# Substitutions in a minibinder against an archaeal acid phosphatase

The target is an acid phosphatase from unclassified Candidatus Bathyarchaeota.

Target sequence: MGIRLIILDGDGVLWDHQDLSALSLPFSLIDQDTIVDANGEKVCLIRGIRELLKSLVKQGVIVTLASWNKPEHVTWALQLFRIDRYFRVVEARFHPEKHLMIKSILKRLIDEGVTLGPNEILYVDDRTVHLVNVRKEVGDVHFLQMHVDIKNPLEIVKYLRAQGRRR

Starting binder sequence: MSKEVLDTIDYLRLMAKRYVKSKKEDILSFAISLFLLVMEQYPDPDDYEKVFKEIIKEMDDDERRVMKKVKRKAEKAFKKKKQ

Structure prediction before any mutation:
């Protein structure tokens, strides 16, 4: 039994900026991996993210986003980077309680006929502050801390393969 | 001292700065809830108090007042959840 769902953060995982909601709309695309806000501040897609997302979808892994950023900012970034189509569920709200967004993702999947145990879920974030409540309210999911447990997104593919073989 | 505690409290500093400029209440509410998450993950105040004091020392008076307000309100909420 392997990982069937990945839950990705935005900031520090998909793109290099640490606070997307602090940027001023509208965003504009300046090259395929770089957007800019109304004040000239740039946000870059992290190298390897496009290859990761394509690989996950090809493998049949459900890809989702849980972000504490404002939904409008997240939507602009996903659409301009043209990565929105990879995500089956996007939960973005301007509130730090990410465990509630994860619960919402799982509820949406249950409503669509997909039920998952915690051992089938991989949560990826550059922050660990949410883990206490995720473990308490969702369960003992797999967790990788971006920039600590892994250095680039393609290491997630290796992690998924390793989990499938150990089961 | 934990890098996650440092990074999170430094993020709160940026939220306080934004609150002073905009006075938007959703920013304050976000900051209070985020500090509460820190307290839930690190129930021993020694894990974050030193970092908090160091960070607010560099802030201007208005921003420091917001940070102290955030901490105080999160502390009240934390005590209420423990009842």
């Amino acid at each position: 039994m392997g990982i069937r769902l990945i839950i990705l953060d935005g900031d520090g995982v998909l793109w290099d900026h640490q606070d997307l909601s602090a940027l001023s709309l509208p965003f504009s695309l300046i090259d395929q991996d770089t957007i800019v806000d109304a004040n000239g501040e740039k946000v870059c897609l992290i190298r390897g993210i496009r290859e990761l997302l394509k690989s996950l979808v090809k493998q049949g892994v459900i890809v989702t986003l849980a972000s504490w950023n404002k939904p409008e900012h997240v939507t602009w970034a996903l659409q301009l980077f043209r990565i929105d189509r990879y995500f089956r569920v996007v939960e973005a709200r301007f509130h730090p309680e990410k465990h509630l967004m994860i619960k919402s993702i799982l509820k949406r999947l249950i409503d669509e006929g997909v039920t998952l145990g915690p051992n089938e879920i991989l949560y990826v974030d550059d922050r660990t502050v949410h883990l206490v409540n995720v473990r308490k309210e969702v369960g003992d999911v797999h967790f990788l801390q971006m920039h600590v447990d892994i250095k680039n997104p393609l290491e997630i593919v290796k992690y998924l393969r390793a989990q499938g073989r150990r089961r | 001292m934990s890098k996650e505690v440092l990074d999170t409290i430094d993020y709160l500093r940026l939220m306080a700065k934004r609150y002073v400029k905009s006075k938007k209440e959703d920013i304050l509410s976000f900051a209070i809830s985020l500090f509460l998450l820190v307290m839930e993950q690190y129930p021993d105040p020694d894990d974050y108090e030193k970092v908090f004091k160091e960070i607010i020392k560099e802030m201007d008076d208005d921003e420091r007042r917001v940070m102290k307000k955030v901490k105080r309100k999160a502390e009240k909420a934390f005590k209420k959840k423990k009842q």

All structures and binding outcomes described here are computed rather than measured.

## Trial 1

The starting binder, our current lead, receives Glu4 to Met, Met15 to Ser and Phe30 to Tyr. The predicted effect is strongly unfavorable for binding.

In the lead's first helix, Glu4 hydrogen-bonds to the backbone of target Thr128, and Met15 rests against target Phe94. From the second helix, Phe30 meets target Trp68, Phe94, His95 and Pro96. The variant cannot be placed reliably, so we cannot tell which change matters.

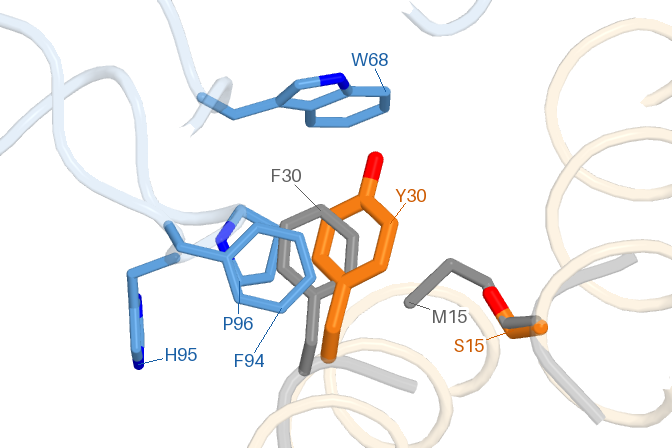
Phe30 to Tyr and Met15 to Ser, overlaid on the earlier pose, with old side chains gray, new ones orange and target Trp68, Phe94, His95 and Pro96 blue. These views use one predicted model apiece and draw its polar contacts as dashes; only those that persist from model to model count as bonds in the text.

## Trial 2

For Asp7 to Ser with Arg18 to Pro, the computed consequence for complex formation is a large loss.

Binder Asp7 only grazes target Arg127, but Arg18 forms a salt bridge with target Asp19 and leans on Ala22. Proline removes that charge and tends to disrupt helices. Either could contribute, though there is no dependable pose to inspect.

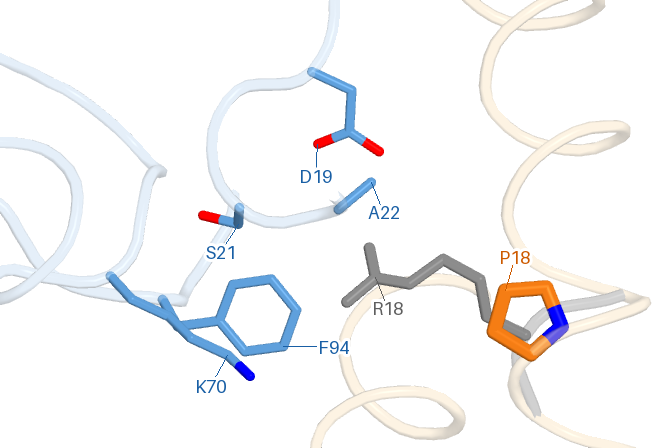
Arg18 to Pro, overlaid on the earlier pose near target Asp19 and Ala22.

## Trial 3

With Tyr11 to Phe and Asp26 to Ser, the variant seems, in the prediction, to bind far less strongly than the current lead.

Without its hydroxyl, binder residue 11 loses a hydrogen bond to target Asp19, and in a different pose its ring lies against target Trp68, Arg127, Val129 and His130. Binder Asp26 contacts target Phe94, whereas serine merely brushes His95 and Pro96. Neither substitution can be blamed alone.

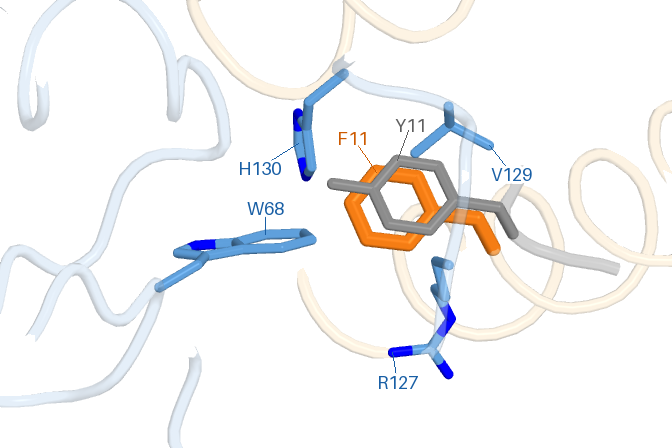
Tyr11 to Phe among target Trp68, Arg127, Val129 and His130, with the old binder overlaid on the new pose.

## Trial 4

If Glu4 to Asp and Phe30 to Glu are made, binding is predicted to be poorer.

The pose changes, and the binder's shorter Asp4 hardly reaches target Thr128. Glu30 keeps contact with target Pro96 but leaves Trp68 and Phe94, ending up beside target Glu97. Repulsion between these carboxylates is a plausible cost.

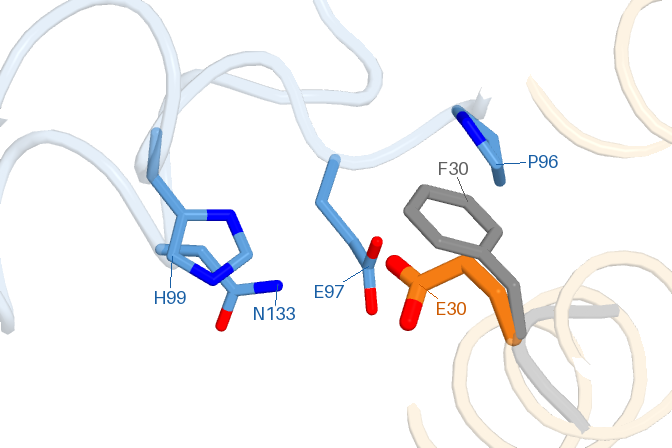
Phe30 to Glu near target Pro96 and Glu97, with the old binder overlaid on the new pose.

## Trial 5

Assuming the binder acquires Tyr11 to Asp and Glu40 to Tyr, the complex is expected to be much less stable.

The lead's Tyr11 touches target Asp19 and Trp68, while its Glu40, in the second helix, hydrogen-bonds to target Asn133. No trustworthy pose emerges, but replacing a ring with an acid near Asp19 could both remove packing and add repulsion.

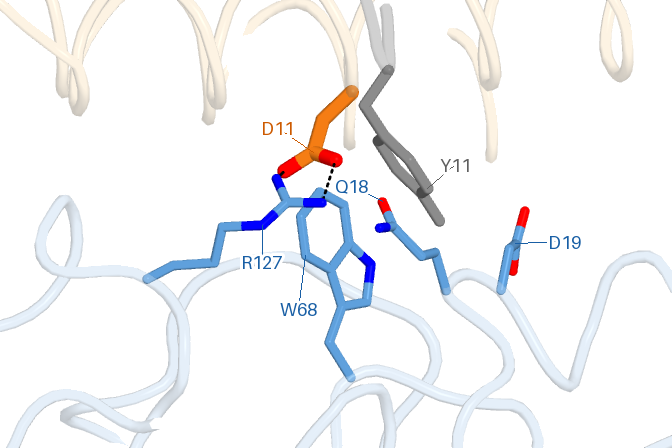
Tyr11 to Asp with target Gln18, Asp19, Trp68 and Arg127.

## Trial 6

Glu4 to Asp, Tyr11 to Phe and Leu34 to Thr together have a predicted effect that is unfavorable for binding.

The binder sits differently, with Asp4 and Phe11 finding the same neighbors as in trials 4 and 3, respectively. Its Leu34 covers target Trp68 and Pro96, whereas the smaller, more polar threonine just skims Val129. Reduced hydrophobic contact may be part of the penalty.

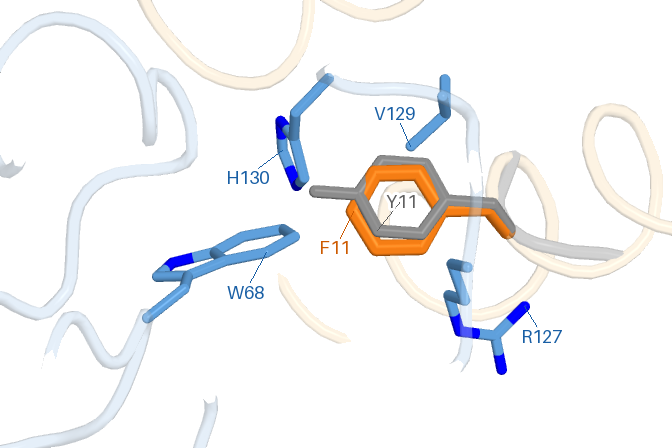
Tyr11 to Phe beside target Trp68, Arg127, Val129 and His130, with the old binder overlaid on the new pose.

## Trial 7

For Glu4 to Ala, Phe30 to Leu and Leu37 to Phe, the modelled consequence for complex formation is a large loss.

Alanine cannot make Glu4's hydrogen bond to target Thr128, and leucine offers no ring to target Trp68 and Phe94. Phenylalanine adds bulk where binder Leu37 meets target Pro96 and Glu97. With the variant's placement uncertain, these remain possible causes only.

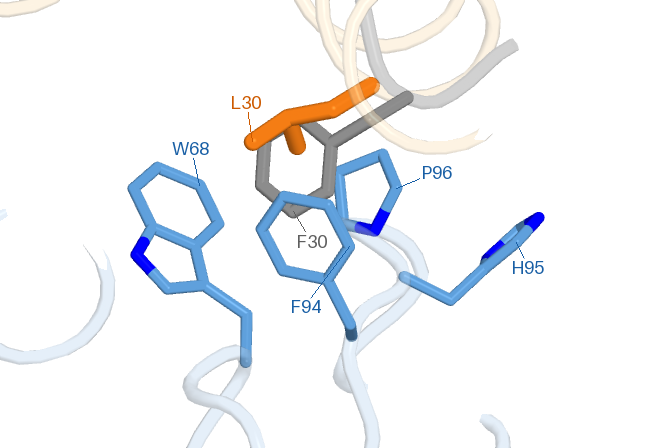
Phe30 to Leu, overlaid on the earlier pose near target Trp68, Phe94 and Pro96.

## Trial 8

The variant with Glu4 to Leu, Tyr11 to Lys and Tyr42 to His appears, by computation, to bind much less strongly than the current lead.

The side chains that hydrogen-bond to target Thr128 and Asp19 are both replaced, while binder Tyr42, in a loop, has no lasting contact to lose. Lysine might in principle pair with Asp19, but no reliable pose supports this.

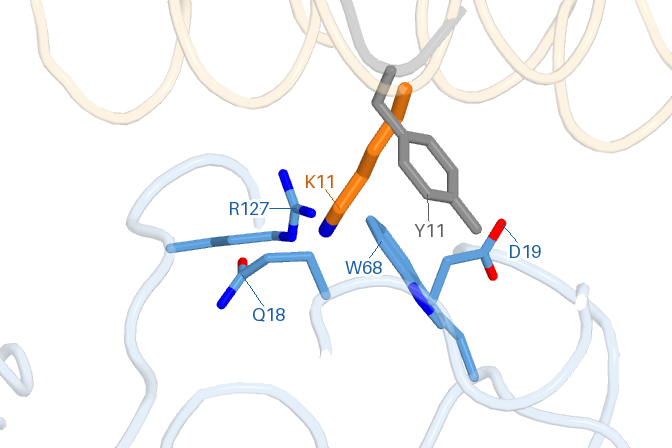
Tyr11 to Lys, overlaid on the earlier pose near target Asp19, Trp68 and Arg127.

## Trial 9

If Tyr11 to Phe, Leu14 to Tyr and Phe30 to Lys are made, binding is predicted to be better. This variant becomes the current lead.

Binder Lys30 still lies against target Trp68 and Phe94, and adds a salt bridge to Asp19 and a hydrogen bond to the Trp68 backbone. Lysine probably suits the site because its hydrocarbon stem can cover rings while its charged tip reaches polar partners. Binder Phe11 leaves Asp19 for target Gln18 and Arg127, and Tyr14 reaches Gln18 where leucine makes no consistent contact.

As the pose shifts, binder Arg18 switches its salt bridge from target Asp19 to Glu41, and binder Asp26 and Ile27 meet target Lys70 and Ala22, respectively. Phe11 also appears in losing trials 3 and 6, a reminder that a combination's outcome does not grade each member.

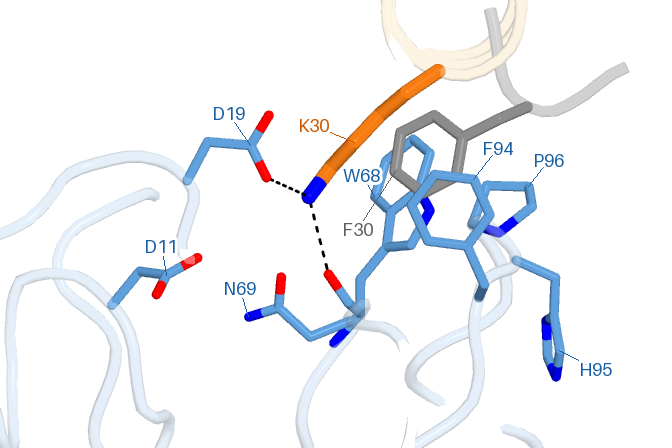
Phe30 to Lys with target Asp19, Trp68 and Phe94.

## Trial 10

Assuming the new lead acquires Thr8 to Val and Lys30 to Leu, the modelled complex is far less stable.

Binder Thr8 scarcely touches target Val129, so Lys30 has more to lose. Leucine is hydrophobic like the lysine stem but cannot bond with target Asp19 or the Trp68 backbone. That explanation is an inference, since the variant has no convincing pose.

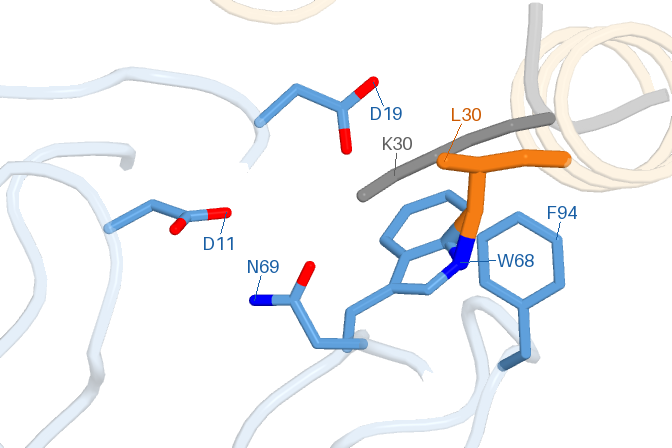
Lys30 to Leu with target Asp19, Trp68 and Phe94.

## Trial 11

The predicted effect of Lys30 to Phe, Leu37 to Ile and Gln41 to Ile is strongly unfavorable for binding.

The restored Phe30 touches target Trp68 and Phe94 without lysine's polar bonds. Binder Ile37 keeps target Pro96 but loses Val129, and Ile41 keeps target Val132 but lacks glutamine's hydrogen bond to the Val129 backbone. The remaining packing apparently cannot compensate.

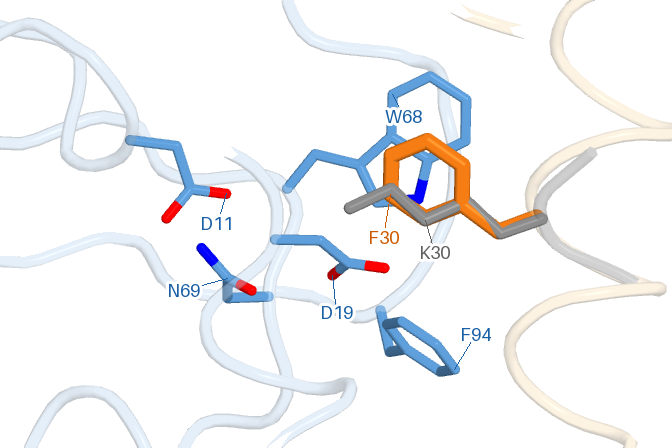
Lys30 to Phe with target Asp19, Trp68 and Phe94.

## Trial 12

For Thr8 to Ala with Gln41 to Leu, the computed consequence for complex formation is a gain. Both substitutions pass into the current lead.

Binder Ala8 settles against target Val129, which threonine only grazes, perhaps because a smaller side chain allows a closer approach. Leu41 gives up the hydrogen bond to that valine's backbone but stays on target Val132, a fitting nonpolar partner.

Elsewhere, binder Asp7 gains a salt bridge to target Arg127 and a hydrogen bond to the Thr128 backbone. Some contacts lapse, including binder Phe11 with target Gln18 and binder Leu37 with target Pro96.

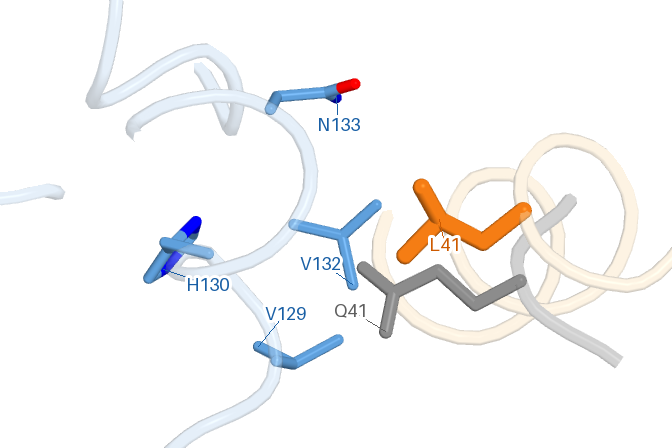
Gln41 to Leu with target Val129, His130, Val132 and Asn133.

## Trial 13

With Asp10 to Pro, Asp26 to Glu and Lys30 to Ile, the variant seems, as modelled, to bind far less strongly than the current lead.

Each substitution alters a salt-bridging residue: binder Asp10 pairs with target Arg127, Asp26 with target Lys70, and Lys30 with target Asp19. Only glutamate preserves the charge, and proline may also distort the first helix. The pose is too uncertain to show what survives.

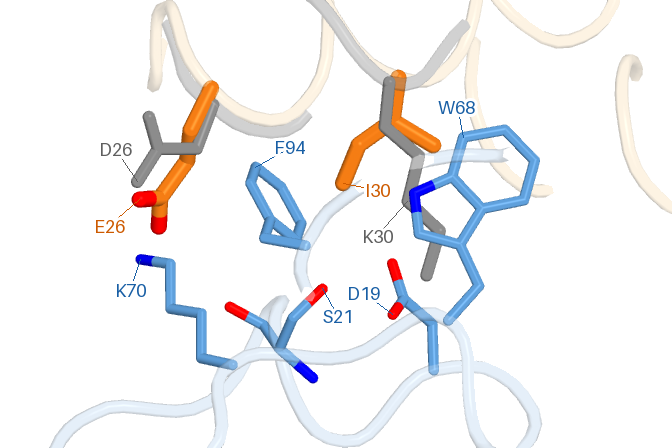
Lys30 to Ile and Asp26 to Glu, overlaid on the earlier pose near target Asp19, Trp68 and Lys70.

## Trial 14

If Phe11 to Asp and Arg18 to Asn are made, binding is expected to be much poorer.

Binder Asp11 gains a salt bridge to target Arg127, but Asp7 loses its own, and binder Lys30 now sits near that arginine's like charge. The shorter Asn18 loses the contact with target Ala22 and the salt bridge to Glu41. A new charge pair has to be weighed against everything surrendered around it.

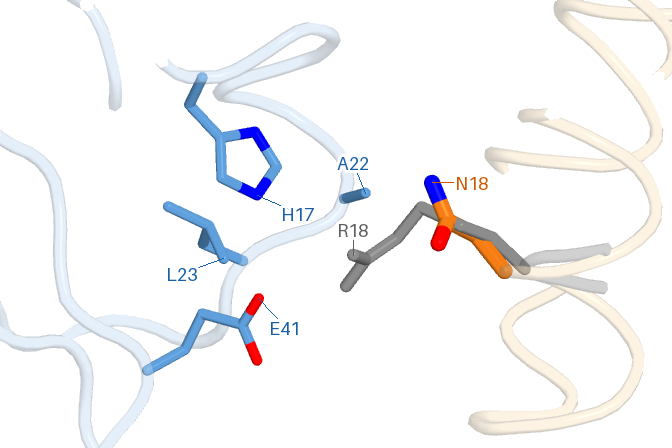
Arg18 to Asn with target His17, Ala22, Leu23 and Glu41.

## Trial 15

Assuming the binder acquires Glu4 to Asn, Phe11 to Thr and Leu41 to Ile, the complex is predicted to be less stable.

The local contacts do little to explain this: Asn4 hydrogen-bonds to target Thr128, Thr11 still meets target Arg127, and Ile41 still meets target Val132. Binder Asp7 does lose its salt bridge to Arg127, and the beta-branched threonine and isoleucine may suit these helices less well.

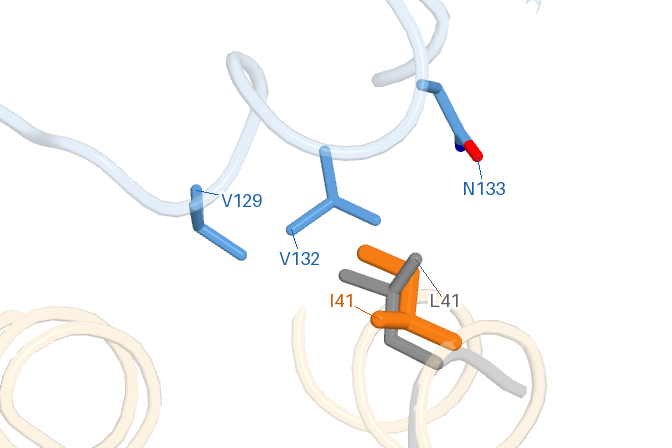
Leu41 to Ile with target Val129, Val132 and Asn133.

## Trial 16

Asp26 to His with Lys30 to Phe has a computed effect that is strongly unfavorable for binding.

The pair removes the charges that complement target Lys70 and Asp19, and the variant finds no well-defined pose. Rings might look attractive near target Trp68 and Phe94, but the result suggests that the neighboring charges need partners too.

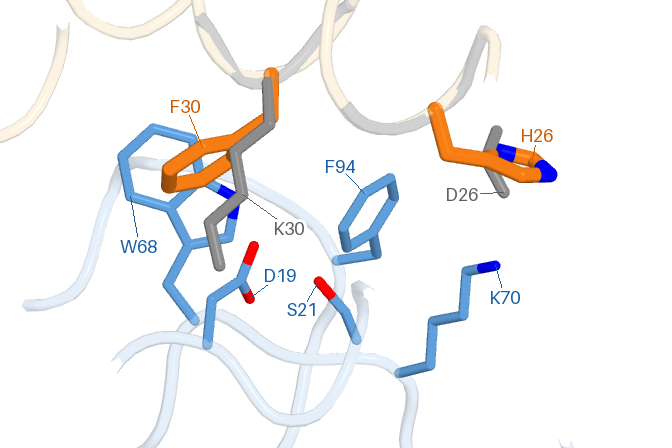
Lys30 to Phe and Asp26 to His, overlaid on the earlier pose near target Asp19, Lys70 and Phe94.

## Trial 17

For Asp7 to Glu with Met15 to Leu, the predicted consequence for complex formation is a gain, and both substitutions are kept.

The binder's longer Glu7 gives up the salt bridge to target Arg127 and hydrogen-bonds to Thr128 and Gln145. Leu15 rests on target Asp19, whereas Met15 by now has no persistent contact.

Binder Phe11 regains target Gln18 and Leu41 adds target Val129, while binder Glu4 leaves Thr128 and Asp10 loses its bridge to Arg127. The added packing and hydrogen bonding may outweigh those losses, though neither substitution is tested alone.

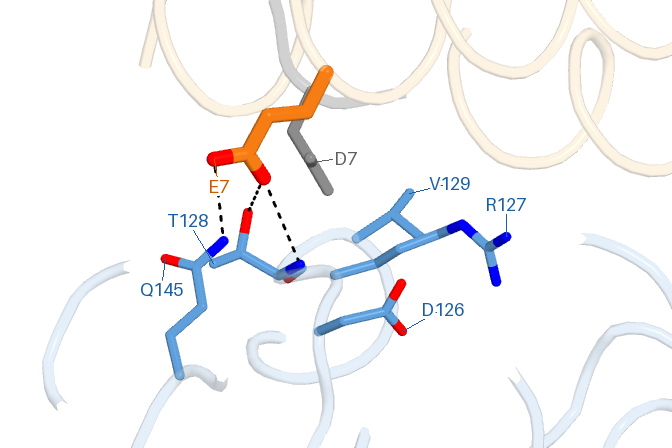
Asp7 to Glu with target Arg127, Thr128 and Gln145.

## What this target wants from a binder

The trial 17 variant is the best overall, with a confidently modelled interface and far better predicted binding than the start. It carries Asp7 to Glu, Thr8 to Ala, Tyr11 to Phe, Leu14 to Tyr, Met15 to Leu, Phe30 to Lys and Gln41 to Leu.

Final binder sequence: MSKEVLEAIDFLRYLAKRYVKSKKEDILSKAISLFLLVMELYPDPDDYEKVFKEIIKEMDDDERRVMKKVKRKAEKAFKKKKQ

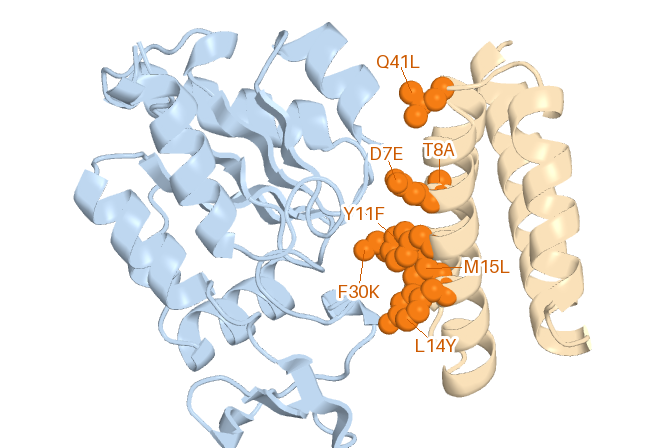
The final complex, with the target pale blue, the binder pale orange and side chains that differ from the start as orange spheres.

On the binder's second helix, the predictions favor lysine at 30, which serves target Trp68, Phe94 and Asp19 at once, and aspartate at 26, facing target Lys70. Leucines at 34, 37 and 41 supply nonpolar cover for target Trp68, Val129 and Val132.

On the first helix, they favor a long hydrogen-bond acceptor at 7 for target Thr128 and Gln145, a small residue at 8, and aromatic rings at 11 and 14 around target Gln18. Leucine at 15 lies against target Asp19, and arginine at 18 reaches target Ala22 and Glu41.

The predictions disfavor combinations that put proline in the first helix, replace the ring at 11 with a charged or small polar side chain, shorten Arg18, or exchange Lys30 for a purely hydrophobic residue. Because every trial changes several positions, these preferences are best read as features that the predictions favor together.